The target is a flagellar operon protein from Bacillales.

Target sequence: MNPIERYAYYPPSVVGEGAIERRTDSDRQKESSSFKQTLTEELNQLPVKLTKHAKDRFIQRNIHLSSQDWNQIYLKMKQAGKMGIGDSLVLTRKAALVVNAPRNMVITAMDLQEASSHIFTNINGTIVINH

Starting binder: NEEEEGGEGGEEGRERRREEERLRRKAIAQAYFLYEEFMRRGPPELAEFSLMLFIIAMSAPLVSIYFRLLRKFRRFLEKNYPNYAGLIQ

Folding the sequences together gives this model.
Amino acid sequence: MNPIERYAYYPPSVVGEGAIERRTDSDRQKESSSFKQTLTEELNQLPVKLTKHAKDRFIQRNIHLSSQDWNQIYLKMKQAGKMGIGDSLVLTRKAALVVNAPRNMVITAMDLQEASSHIFTNINGTIVINH
Amino acid sequence: NEEEEGGEGGEEGRERRREEERLRRKAIAQAYFLYEEFMRRGPPELAEFSLMLFIIAMSAPLVSIYFRLLRKFRRFLEKNYPNYAGLIQ
């Protein structure tokens, strides 16, 4: 590979003109990755974490939980973890969640219509949130 | 983590919590609307970003965190997806 050819392919910067530049897919991908990282860092600071599967389920099923509901889920998961409980079923007025208390993690979620016909296995405890 | 109520101004503290919850409900509704729009007609990455914002709206310790990130999302849309930027006021 010719280094001079690679250098000659570097278009001059137009910094300081403020000219409109053409957006490329590479430029969009870099900005998308930076914004995604910002959102990911904020999500990682939350007291309760979600698997990718659980995130997808919240989207697909239009699940809404209030900040009060999330705080209660977090507190109950900490209690369950101290009791040695692993996987727990969380029942709210709008959804059923499967959580892992030691990992502070929501594994999956479903709306109540789906939950009413679902068979839950390997559940060591049940947490009821009644807001 | 234990909840404690002693030591705060009772009525003033309760009113601040109600206002925070009211603002959070508005944030959650807005975030859900954006998610629905992008899932139906938007690029997959915008659906992903709006889900992440929706989760933040539901669970961030302060609702102001959501609104700061929403402003960044609006700026990102203005640059990269201008057809969708109008969805964020």

Every structure and every effect on binding described here is computed, not measured.

On the binder, Phe54 grazes target Ile63, Phe73 meets target Phe35, Asn80 hydrogen-bonds to target Arg23 and Glu31, and Tyr81 rests on target Arg28. Does mutating Phe54 to Thr, Phe73 to Ala, Asn80 to Trp and Tyr81 to Trp destabilize the association? Yes, predicted stability plunges. No reliable pose emerges, perhaps because aromatic packing and hydrogen bonds go together.

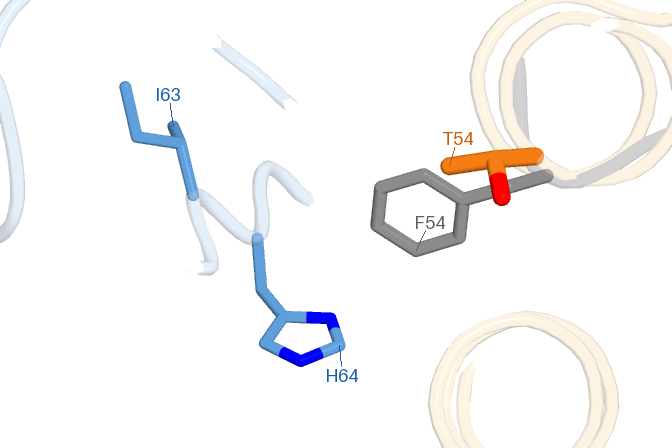
Phe54 to Thr, overlaid on the parent pose near target Ile63 and His64, with the old side chain gray, the new orange and the target blue. Only one of the repeated predictions is pictured each time, with dashes for its possible hydrogen bonds; some don't hold up in repeat predictions, and the text doesn't count them.

Ile28 touches target His64, Ile65 target Glu42, and Phe76 target Glu31 and Ser32, while Lys79 skims target Arg23 and Glu31. Would we regret ordering Ile28 to Val, Ile65 to Thr, Phe76 to Leu and Lys79 to Arg? No, predicted binding improves greatly, and this becomes the parent sequence. Leu76 reaches target Phe35, and Arg79 forms a salt bridge with target Glu31, despite the target's positive Arg23 nearby. Either could help, but this step isolates neither.

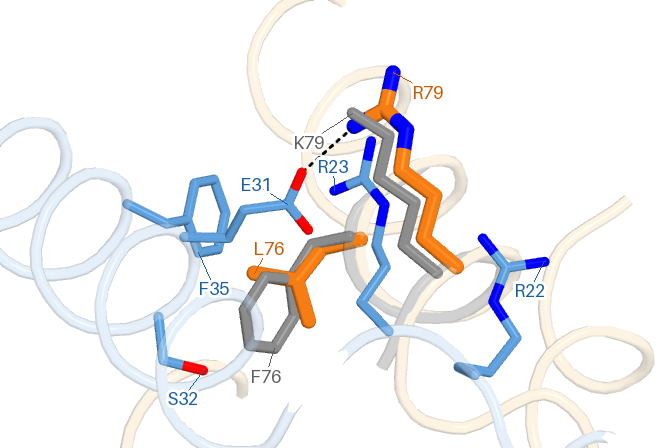
Lys79 to Arg and Phe76 to Leu, overlaid on the new pose near target Arg23, Glu31 and Phe35.

Loop residue Pro61 now touches target Pro47, and Arg79 holds that bridge. Is Pro61 to Met with Arg79 to Glu an upgrade or a downgrade? A large predicted downgrade, without a dependable pose. Glu79 may repel target Glu31, and losing proline may loosen the loop.

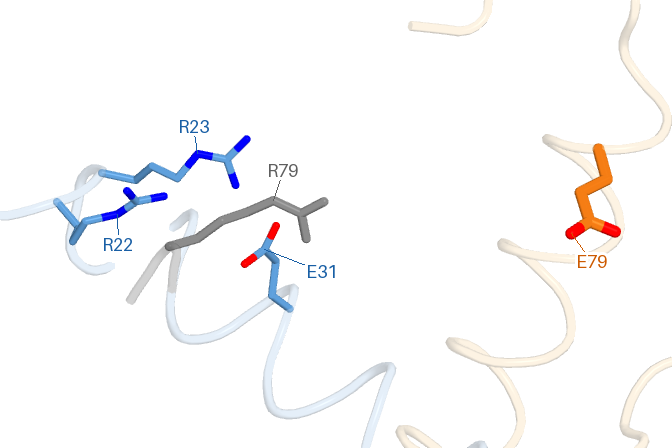
Arg79 to Glu, overlaid on the parent pose near target Arg23 and Glu31.

Glu21 and Glu45 hydrogen-bond to target Ser67 and Ser32 respectively; Leu51 meets target Lys55 and Ile59, and Leu69 target Leu39 and Glu42. Do Glu21 to Arg, Glu45 to Asp, Leu51 to Arg and Leu69 to Met make the complex less stable? Yes, far less in the prediction. The binder's placement becomes uncertain; repulsion between Arg51 and target Lys55 is one possible cause.

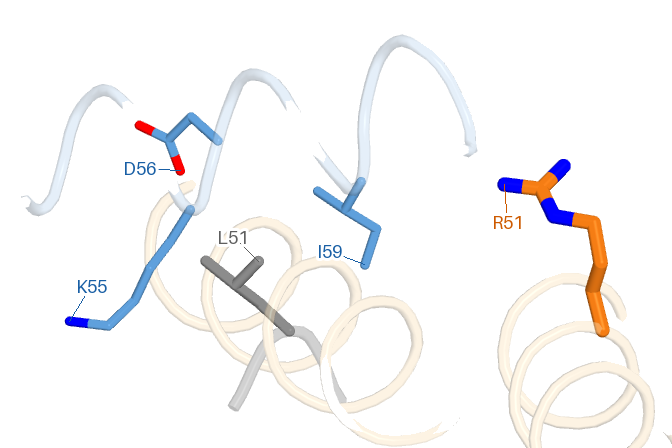
Leu51 to Arg, overlaid on the parent pose near target Lys55, Asp56 and Ile59.

In the second helix, Phe49 lies against target Phe35 and Leu39, and Met52 against target Leu39, Thr40 and Leu43. Farther along, Arg79 pairs with target Glu31 and Tyr81 brushes target Arg28. Would we regret Phe49 to Ile, Met52 to Glu, Arg79 to Ser and Tyr81 to Gln? Probably; computed binding is much worse. The binder shifts, and Glu52 bridges to target Lys55, apparently too little to repay the reduced hydrophobic packing and Arg79's lost bridge.

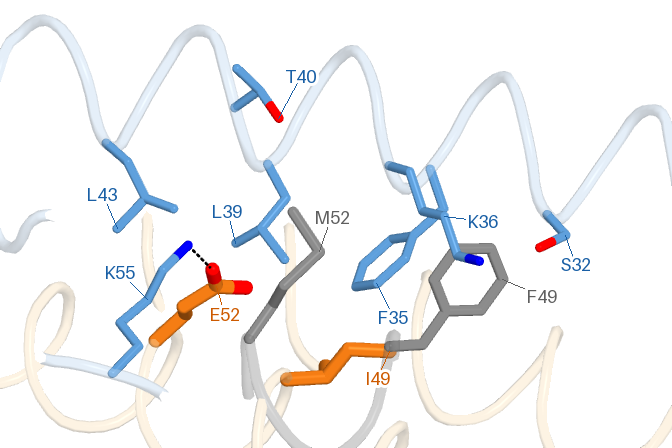
Met52 to Glu and Phe49 to Ile near target Phe35, Leu39, Leu43 and Lys55.

Pro43 has no lasting partner, while Ser59 touches target Trp70. Is Pro43 to Glu with Ser59 to Leu an upgrade or a downgrade? A large predicted upgrade, and both mutations join the parent sequence. Leu59 nestles against target Leu46 and Trp70, while Glu43 makes no steady contact. The added hydrophobic packing plausibly outweighs hydrogen bonds lost elsewhere.

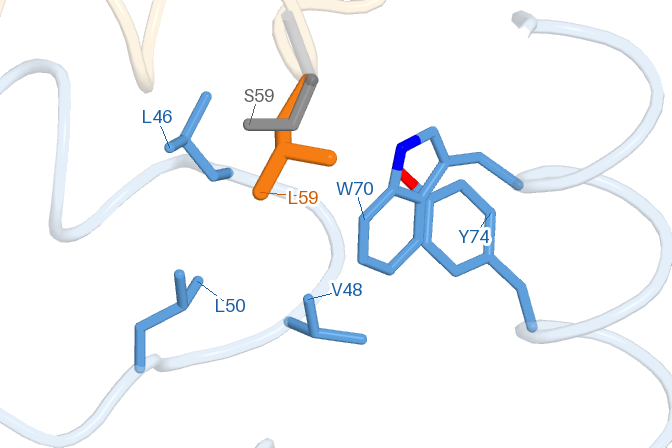
Ser59 to Leu near target Leu46, Val48, Leu50 and Trp70.

Arg24 touches target His64 and hydrogen-bonds to target Ser67; Ile56 meets target Glu42 and Leu43. Do Arg24 to Gln and Ile56 to Thr destabilize the association? Yes, modelled stability falls. Both shorter side chains scarcely reach the target, suggesting that length matters here.

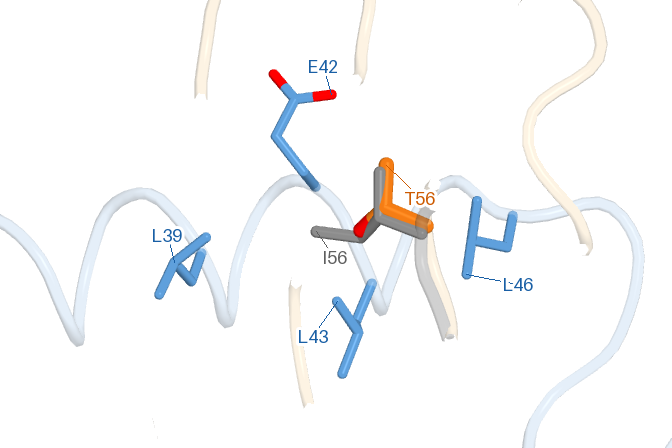
Ile56 to Thr near target Glu42, Leu43 and Leu46.

Leu51 spans target Lys55, Asp56 and Ile59, and Leu76 touches target Glu31 and Phe35. Would we regret ordering Leu51 to Ser with Leu76 to Phe? Not really; predicted binding is about unchanged, and the parent sequence stays. Ser51 keeps target Ile59, while Phe76 trades target Phe35 for Ser32. Either both mutations are mild or their effects cancel.

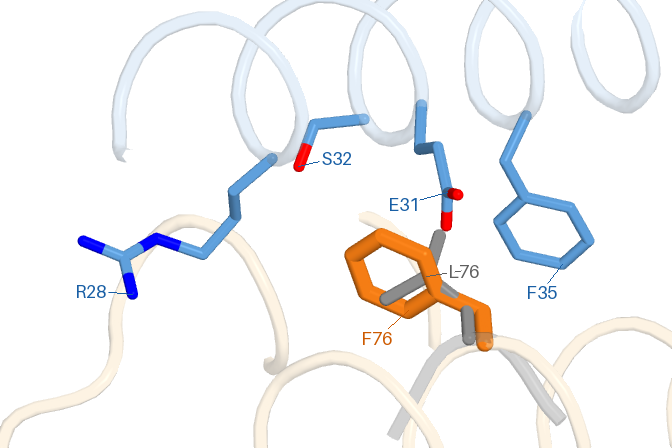
Leu76 to Phe near target Glu31, Ser32 and Phe35.

Met52 and Ile55 share target Leu43, Leu76 touches target Phe35, and Asn80 hydrogen-bonds to target Glu31. Are Met52 to Lys, Ile55 to Tyr, Leu76 to Met and Asn80 to Asp an upgrade or a downgrade? A steep computed downgrade. Tyr55 gains hydrogen bonds to the target's Lys55 and Leu50 backbone, but Asp80 loses its predecessor's bond. Lys52 also brings charge against target leucines, which is probably costly.

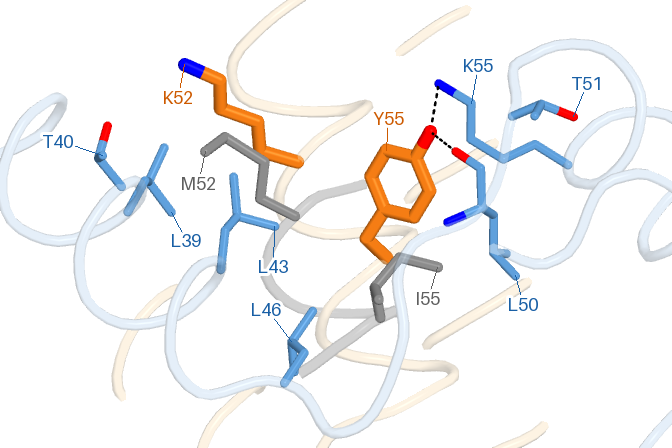
Ile55 to Tyr and Met52 to Lys near target Leu39, Leu43, Leu50 and Lys55.

Tyr35 leans on target Ile59, and Arg68 just reaches target Glu42. Do Tyr35 to Phe and Arg68 to Glu make the complex less stable? Yes, by a wide predicted margin. The new ring keeps its partner and Glu68 has none, so contacts explain little. Longer-range repulsion from target Glu42 is possible.

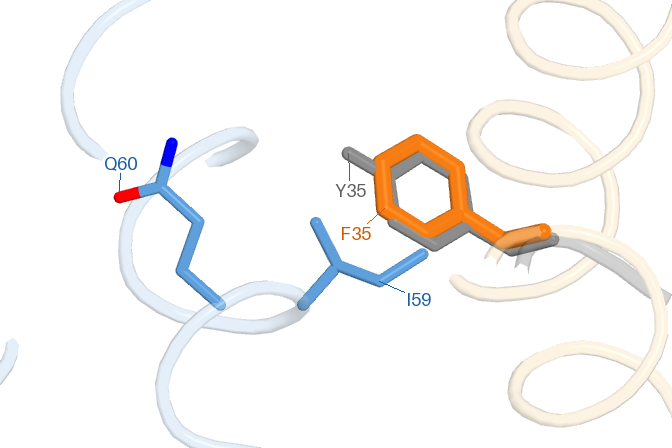
Tyr35 to Phe near target Ile59 and Gln60.

Met58 sits among target Phe58, His64 and Trp70, and Leu59 against target Leu46 and Trp70. Would we regret Met58 to Ser with Leu59 to Gln? Probably; expected binding drops sharply. Ser58 retains only target Trp70. Although Gln59 hydrogen-bonds to the backbone of target Val48, this largely nonpolar patch seems ill suited to the polar pair.

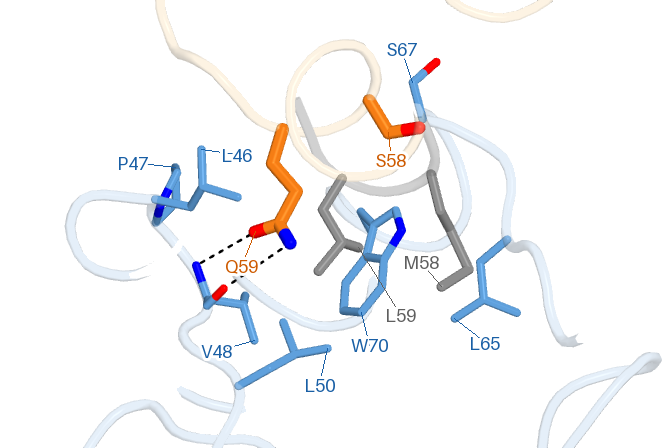
Leu59 to Gln and Met58 to Ser near target Leu46, Val48 and Trp70.

Tyr32 contacts target Ile59 and Asn62, Phe49 the target helix around Phe35, and Asn80 target Arg28 and Glu31; Pro61 now lacks a steady partner. Are Tyr32 to Thr, Phe49 to Val, Pro61 to Ile and Asn80 to Lys an upgrade or a downgrade? A major predicted downgrade. No trustworthy pose remains, possibly because small side chains cannot cover what the rings did.

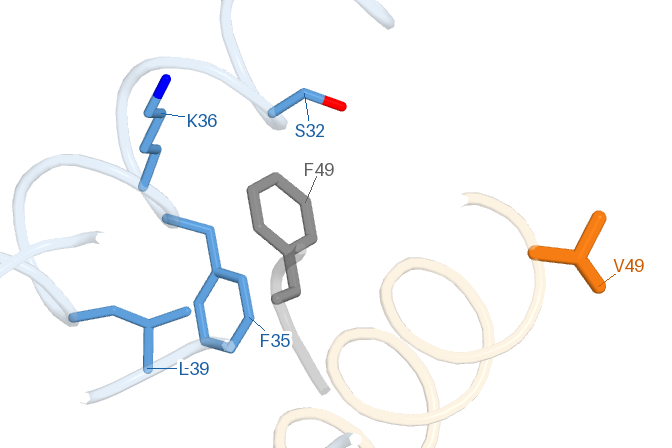
Phe49 to Val, overlaid on the parent pose near target Phe35, Lys36 and Leu39.

Met52, Ile55, Met58 and Leu59 cover the target's hydrophobic strip, including Leu39, Leu43, Leu50 and Trp70. Do Met52 to Asp, Ile55 to Val, Met58 to Ser and Leu59 to Met destabilize the association? Yes, computed stability declines. Ser58 makes only glancing contact. However, Val55 keeps its partners, Asp52 bridges to target Lys55, and Met59 adds target Val48 and Leu50, which may cushion the loss.

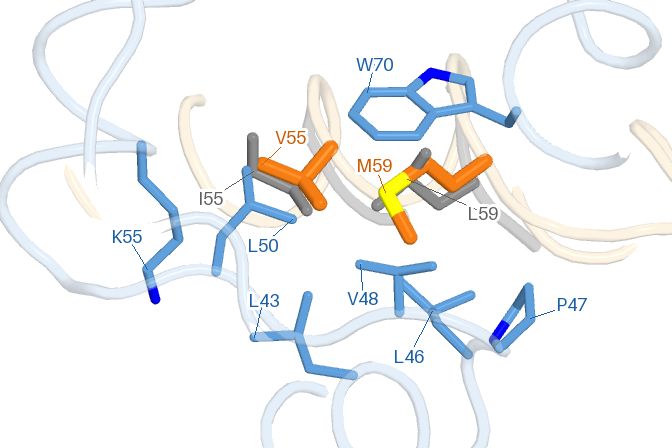
Leu59 to Met and Ile55 to Val near target Leu43, Val48, Leu50 and Trp70.

Glu48 forms a salt bridge with target Lys36, and Tyr81 rests on target Arg28. Would we regret ordering Glu48 to Arg with Tyr81 to Gly? Probably; predicted binding is far weaker, with no convincing pose. Arginine likely turns attraction into repulsion, and glycine offers no side chain for packing.

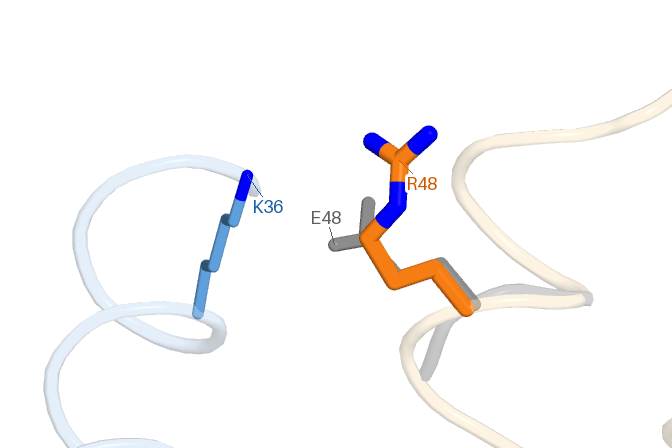
Glu48 to Arg, overlaid on the parent pose near target Lys36.

Tyr32 and Tyr35 share target Ile59, Ile55 reaches target Leu50, and Met58 meets the target's aromatic patch. Are Tyr32 to Arg, Tyr35 to Phe, Ile55 to Leu and Met58 to Ser an upgrade or a downgrade? A large modelled downgrade. Arg32 hydrogen-bonds to the backbone of target Ile59, but Leu55 misses target Leu50 and Ser58 only grazes target Trp70. Thinner packing is a likely cause.

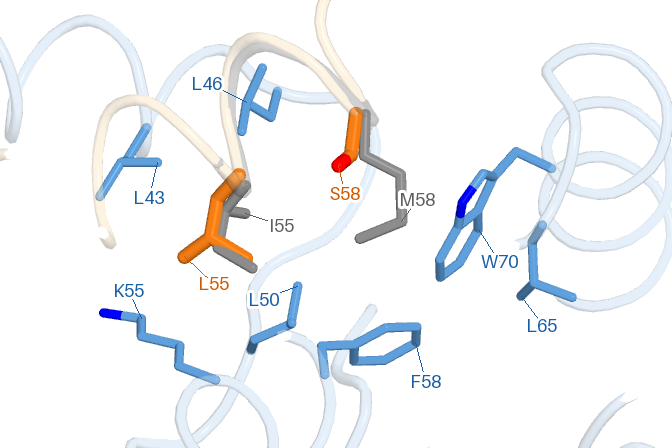
Ile55 to Leu and Met58 to Ser near target Leu50, Phe58 and Trp70.

Glu19 has no steady partner; Leu51 and Phe54 share target Ile59, and Phe54 and Met58 share target Phe58. Do Glu19 to Arg, Leu51 to Ser, Phe54 to Val and Met58 to Ser make the complex less stable? Yes, it is predicted to weaken. Ser51 and Val54 still touch target Ile59, but Val54 and Ser58 both leave target Phe58, which may explain the decline.

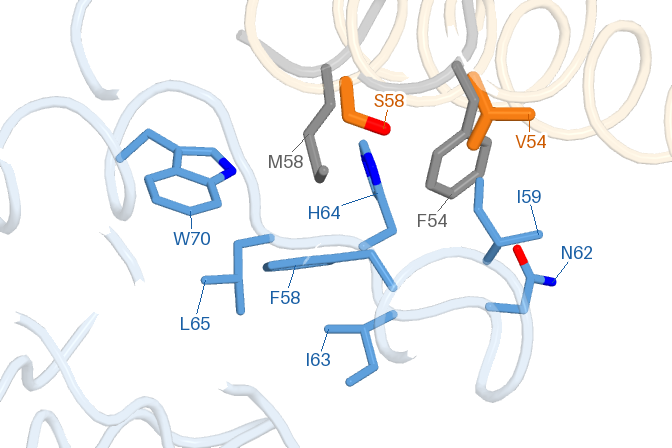
Met58 to Ser and Phe54 to Val near target Phe58, Ile59 and Trp70.

With Arg79 bridging to target Glu31 and Tyr81 against target Arg28, would we regret Arg79 to Asp plus Tyr81 to Gln? Probably; computed binding suffers badly, and the binder cannot be placed reliably. An acid facing target Glu31 and the missing ring could both contribute.

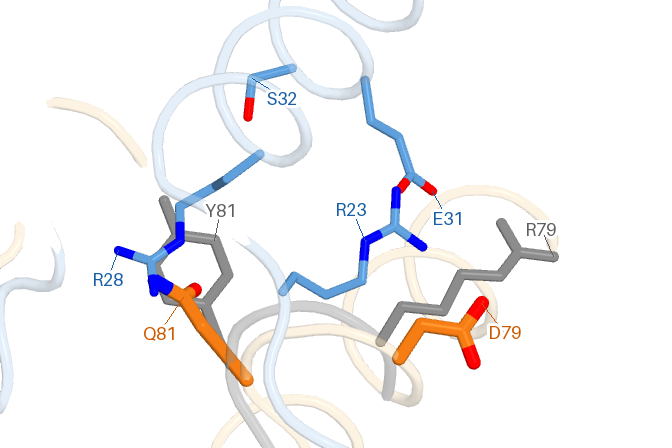
Arg79 to Asp and Tyr81 to Gln, overlaid on the parent pose near target Arg28 and Glu31.

Leu51 contacts target Lys55, Asp56 and Ile59, and Leu76 target Glu31 and Phe35; Leu62 and Leu70 have no lasting target contacts. Are Leu51 to Ser, Leu62 to Asp, Leu70 to Ile and Leu76 to Phe an upgrade or a downgrade? Neither; this step is a predicted sideways move, and the parent sequence stays. Ser51 and Phe76 behave as they did before, while Asp62 and Ile70 remain off the interface, presumably why they are tolerated.

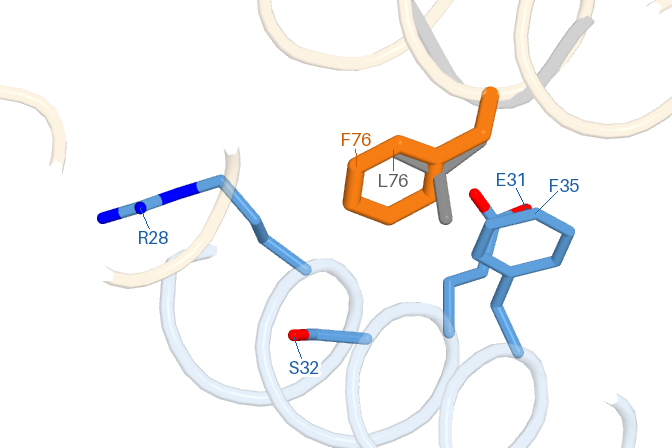
Leu76 to Phe near target Arg28, Glu31, Ser32 and Phe35.

The best-ranked design, far ahead of the start in predicted binding, carries Ile28 to Val, Pro43 to Glu, Ser59 to Leu, Ile65 to Thr, Phe76 to Leu and Lys79 to Arg: NEEEEGGEGGEEGRERRREEERLRRKAVAQAYFLYEEFMRRGEPELAEFSLMLFIIAMLAPLVSTYFRLLRKFRRLLERNYPNYAGLIQ

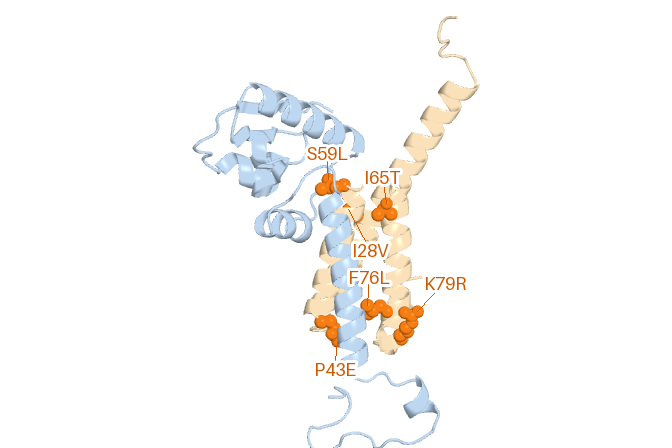
The final complex, with the target pale blue, the binder pale orange and side chains that differ from the start as orange spheres.

So what does this target want? The predictions favor a hydrophobic face on the binder's second helix: aromatic Phe49 against target Phe35, nonpolar Met52, Ile55 and Ile56 around target Leu43, and bulky Phe54, Met58 and Leu59 across target Phe58, Trp70 and Leu46. Around that face they favor complementary polar groups, with Glu48 opposite target Lys36, Arg79 and Asn80 opposite target Glu31, and Glu21 and Arg24 reaching target Ser67. Tyr32, Tyr35 and Tyr81 also seem worth keeping, while binder positions 51, 62, 70 and 76 allow some variation.

The predictions disfavor shrinking the central hydrophobic side chains, making them polar or charged, and reversing the charges at binder positions 48 and 79. Since every step combines mutations, these patterns are firmer than the verdict on any single residue.